The starting design was a nanobody that sat against loops and a neighbouring helix of its target, 2-C-methyl-D-erythritol 2,4-cyclodiphosphate synthase from Pelotomaculum thermopropionicum. All structures and binding effects described here, however plausible, were computed rather than measured.

Target sequence: MRVGFGYDVHKLVEGRPLVLGGVSIPFVKGLLGHSDADVLAHAVMDALLGAAGAGDIGRHFPDNDGRYKGISSMKLLARVGDILSRQGLAVVNIDSVVVAQGPKLSPFIEEMQKRMAGALQIQPSQVSVKATTTEGLGFAGKGEGIAAYAVALVHKTGQAAT

Starting nanobody, numbered sequentially along the chain: QVQLVESGGGSVQAGGSLRLSCAASGSVSRVDIAGWYRQAPGKQRELVAAIYDDGDTTYADFVKGRFTISRDNAKNTVYLQMNSLKPEDTAVYYCKAWITLRGSGTSLDSYWGQGTQVTVSS

The binder's I33 (CDR1), L47 (framework) and W98 (CDR3) covered a nonpolar patch formed by the target's P26, F27, P107 and F108. In CDR2, Y52 hydrogen-bonded to the backbone of target P26 and lay against P103, D53 formed a salt bridge with target K104, and T58 rested on target V28. In CDR3, S107 hydrogen-bonded to target E110 and L108 leaned on target P107. Framework D61 lay near the target's like-charged E14.

The first mutant combined V to I at position 31, Y to Q at 52 and L to A at 108, and computationally it bound far less well than the start. No reliable pose emerged. V31 in CDR1 had made no steady contact, but the other mutations removed the ring on target P103 and shortened the side chain on P107. Either loss might have mattered.

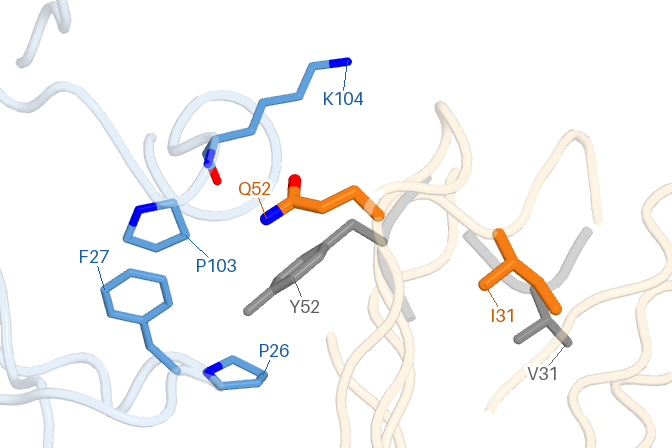
Y to Q at 52 and V to I at 31 near target P26, F27, P103 and K104, with old side chains gray, new ones orange and target residues blue. Each close-up shows one of several predicted models, with close polar atoms joined by dashes; only those that persist from model to model count as bonds in the text.

W to F at position 98 greatly impaired predicted binding and left the placement uncertain. Tryptophan had packed against both P26 and F108 of the target, a span that the smaller ring probably could not fill.

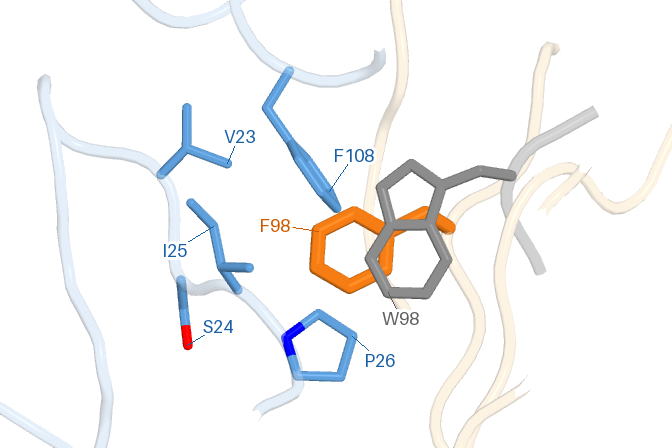
W to F at 98 near target P26 and F108.

S to N at position 110 was a predicted upgrade and became the working design. The CDR3 serine had no steady partner, whereas asparagine just reached target E111. Its longer side chain can donate a hydrogen bond to a carboxylate, which may explain the gain.

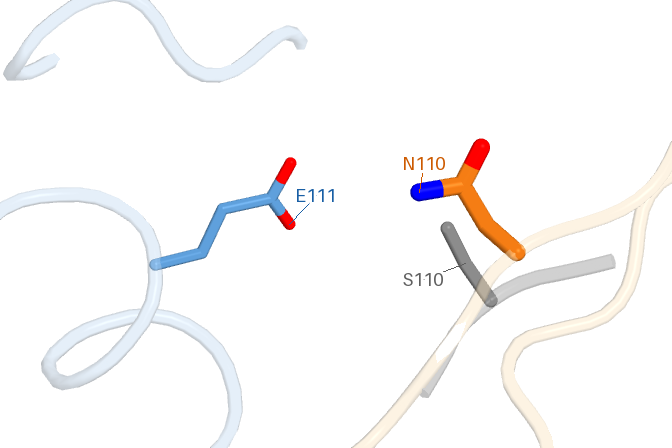
S to N at 110 beside target E111.

With A to F at position 50, predicted affinity fell far below that of the working design, and no dependable complex formed. This CDR2 alanine had grazed target P26, so there was probably too little room for a phenyl ring.

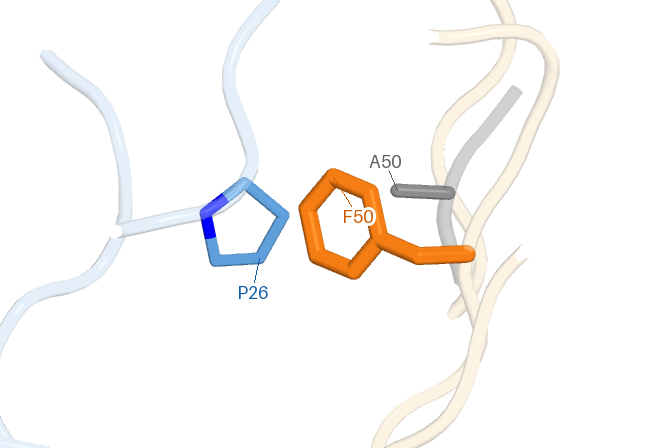
A to F at 50 beside target P26.

The mutant carrying T to H at position 106 was computed to bind comparably to the working design and was not kept. Threonine had no lasting contact and histidine only brushed target E110, suggesting a peripheral part of CDR3.

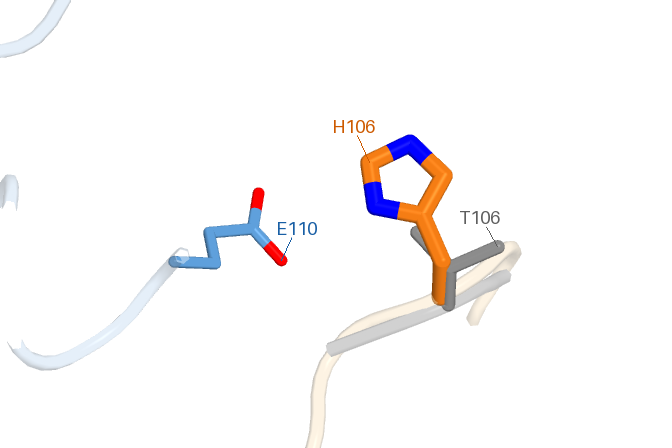
T to H at 106 beside target E110.

T to L at position 106, L to Y at 108 and N to R at 110 together severely weakened predicted binding. These larger CDR3 side chains faced the target helix, where L108 had met P107 and N110 had approached E111. With no credible pose, the loss could not be traced to any one of them.

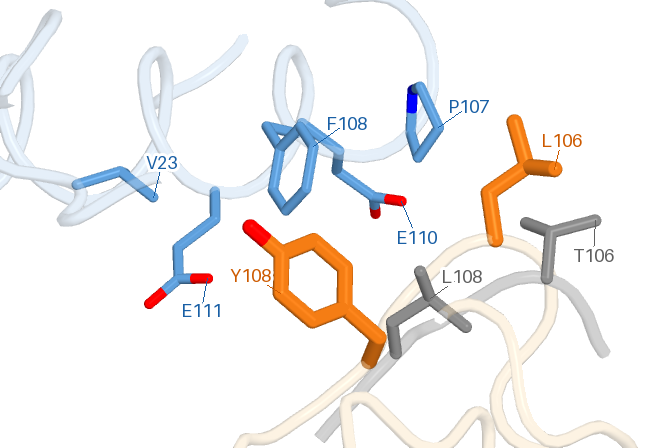
L to Y at 108 and T to L at 106, laid onto the earlier design's pose, near target P107, F108, E110 and E111.

D to P at position 54 amounted to a large predicted downgrade, with no settled binding mode. Aspartate had only skimmed target K104. Proline removed a negative charge near that lysine and may also have distorted the CDR2 turn carrying the binder's Y52 and D53.

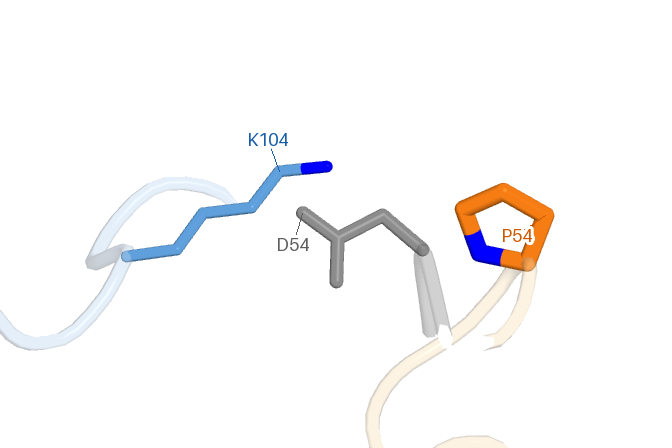
D to P at 54 beside target K104.

For Y to D at position 52, expected affinity dropped steeply, and the binder could not be placed reliably. A short, charged side chain presumably could neither cover target P103 nor reach the P26 backbone as tyrosine had.

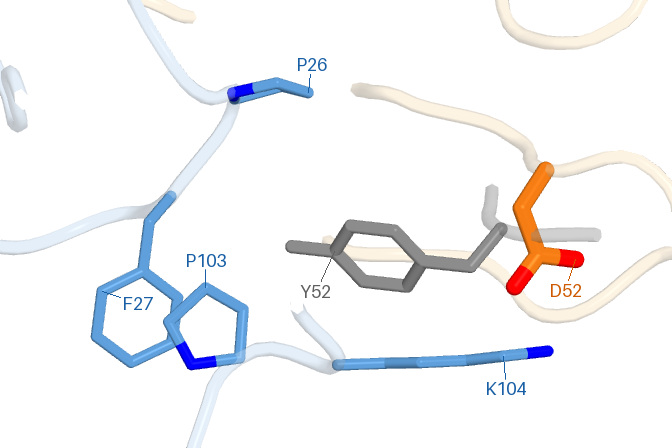
Y to D at 52 near target P26 and P103.

The mutant with Y to W at position 52, T to S at 58 and N to S at 110 bound less well in the model than the working design. Tryptophan packed against target P103, K104 and P107 but lacked the hydrogen bond to P26. S58 made glancing contact with target F27 and V28, S110 lost touch with E111, and the salt bridge to target K104 passed from the binder's D53 to D54. Broader packing evidently did not offset the other changes, which included undoing the earlier gain at 110.

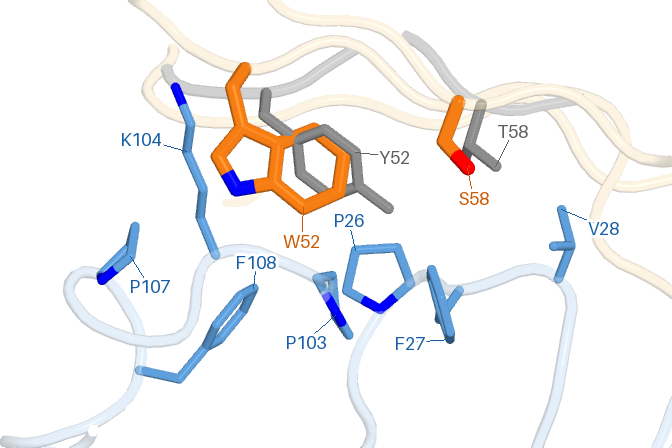
Y to W at 52 and T to S at 58 near target P26, F27, V28, P103, K104 and P107.

N to R at position 110, taken alone, sharply reduced predicted binding and yielded no trustworthy pose. Arginine might seem a natural partner for target E111, which asparagine had lightly touched, but it may have been too long or been repelled by the target's nearby R115.

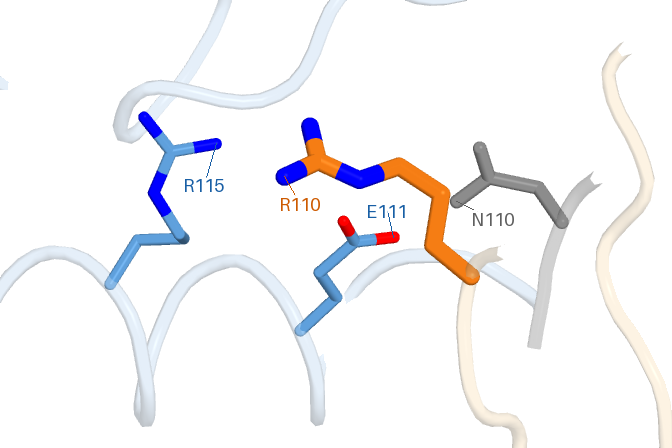
N to R at 110 near target E111 and R115.

Y to H at position 59, S to D at 107 and N to D at 110 added up to a predicted downgrade. In CDR2, H59 grazed target V28 as tyrosine had. S107 had been lightly touching target E110 and K114, and aspartate formed a salt bridge with the lysine but put its charge close to the glutamate. D110 exchanged E111 for a faint contact with target R115. Repulsion from the helix's glutamates may have outweighed the new ion pair.

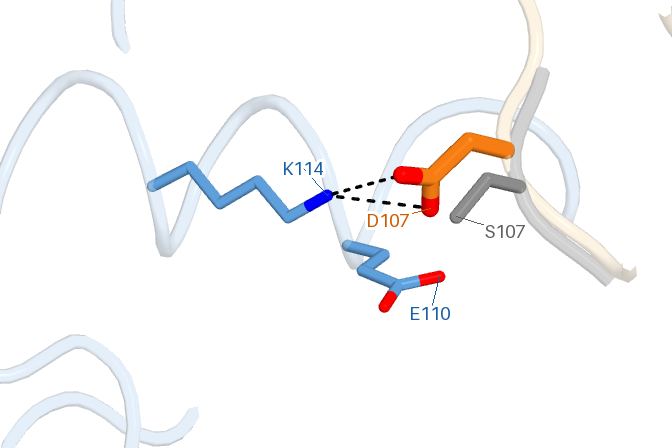
S to D at 107 near target E110 and K114.

With T to D at position 58, predicted affinity rose, and this mutant became the working design. Threonine by then only skimmed target V28, whereas aspartate packed against F27 and V28 and hydrogen-bonded to the V28 backbone. Exposed backbone can offer a polar partner even among nonpolar side chains, which probably suited the carboxylate.

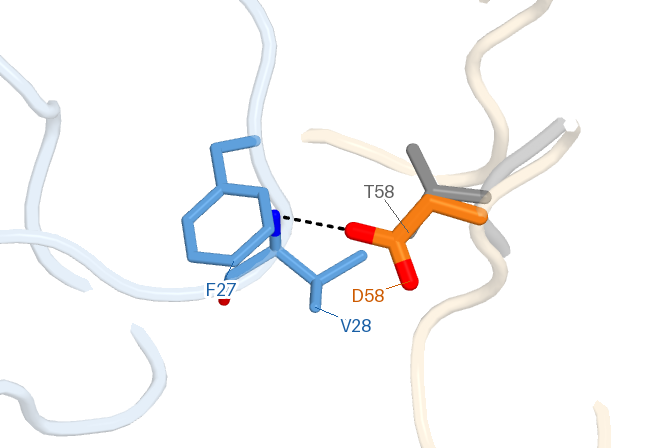
T to D at 58 beside target F27 and V28.

Computationally, the binder carrying L to Y at position 108 compared unfavorably with the working design. Leucine had lightly touched target P107 and E111, while tyrosine packed more fully on P107. These contacts did not explain the loss.

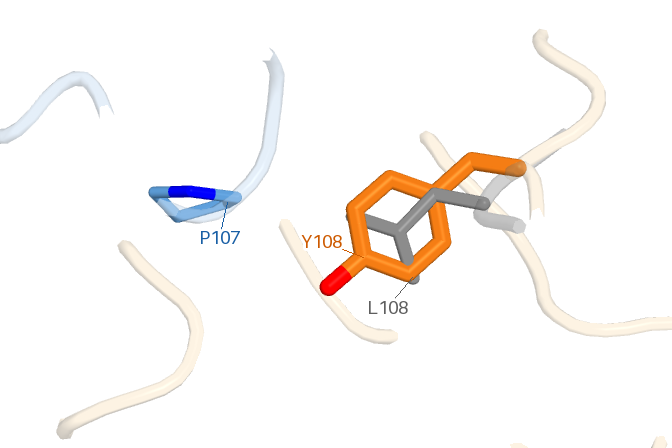
L to Y at 108 beside target P107.

R to K at position 30, A to P at 50 and G to E at 105 together improved predicted binding and were carried forward. Neither position 30 in CDR1 nor 105 in CDR3 held a steady contact before or after. P50 added a light touch on target V28 to that on P26, while the binder's D58 lost its packing on F27. Compact proline may have fitted where phenylalanine had not, but no mutant isolated its contribution.

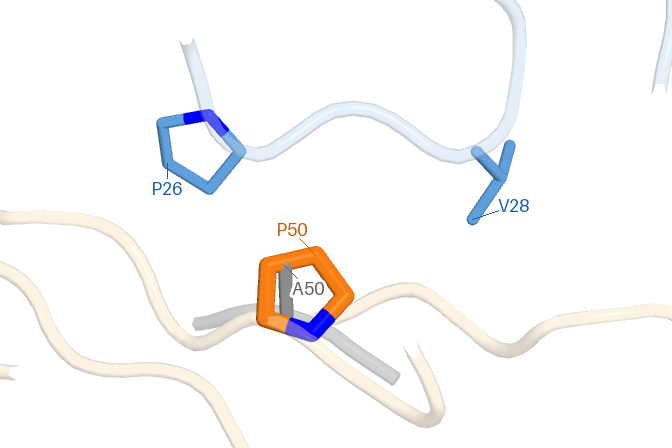
A to P at 50 near target P26 and V28.

For R to D at position 102, modelled affinity fell, and the mutation was dropped. Neither residue had a steady target contact, so the interface offered no explanation, although the charge reversal could have altered CDR3's shape.

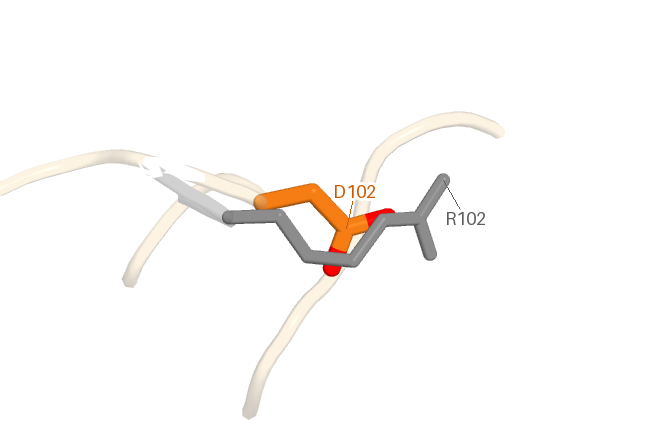
R to D at 102, with no target residue close enough to be drawn.

The best design therefore carried K30, P50, D58, E105 and N110, and was predicted to bind far better than the start, with moderate confidence in its interface. In its model, N110 hydrogen-bonded to target E111 and D58 packed on V28, although the D58 backbone hydrogen bond and the D53 salt bridge were no longer evident.

Final sequence: QVQLVESGGGSVQAGGSLRLSCAASGSVSKVDIAGWYRQAPGKQRELVAPIYDDGDTDYADFVKGRFTISRDNAKNTVYLQMNSLKPEDTAVYYCKAWITLRGSETSLDNYWGQGTQVTVSS

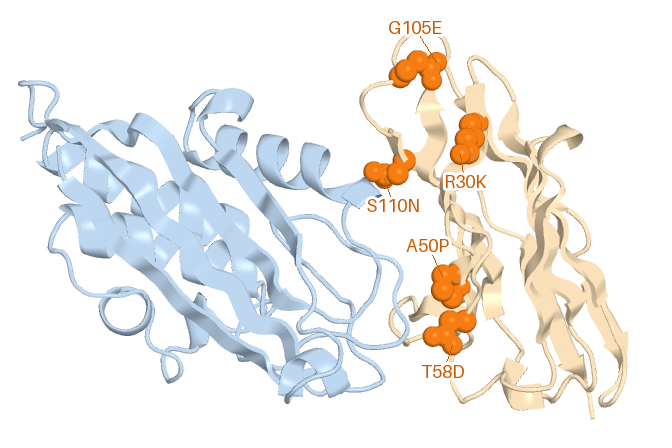
The whole final complex, with the target pale blue, the binder pale orange and side chains that differ from the start as orange spheres.

The predictions favored a binder that covered the target's P26, F27, V28, P107 and F108 with tryptophan at 98 and the aliphatic I33 and L47, though these two were never varied. They favored tyrosine at 52, whose ring met target P103 while it bonded to the P26 backbone, and a compact residue at 50. At the edges they preferred aspartate at 58 beside the target loop and neutral asparagine at 110 beside target E111. They argued against shrinking 52 or 98, large rings at 50 or 108, proline at 54, arginine at 110 and aspartate at 102, and, less certainly, against added negative charge facing the target's E110 and E111.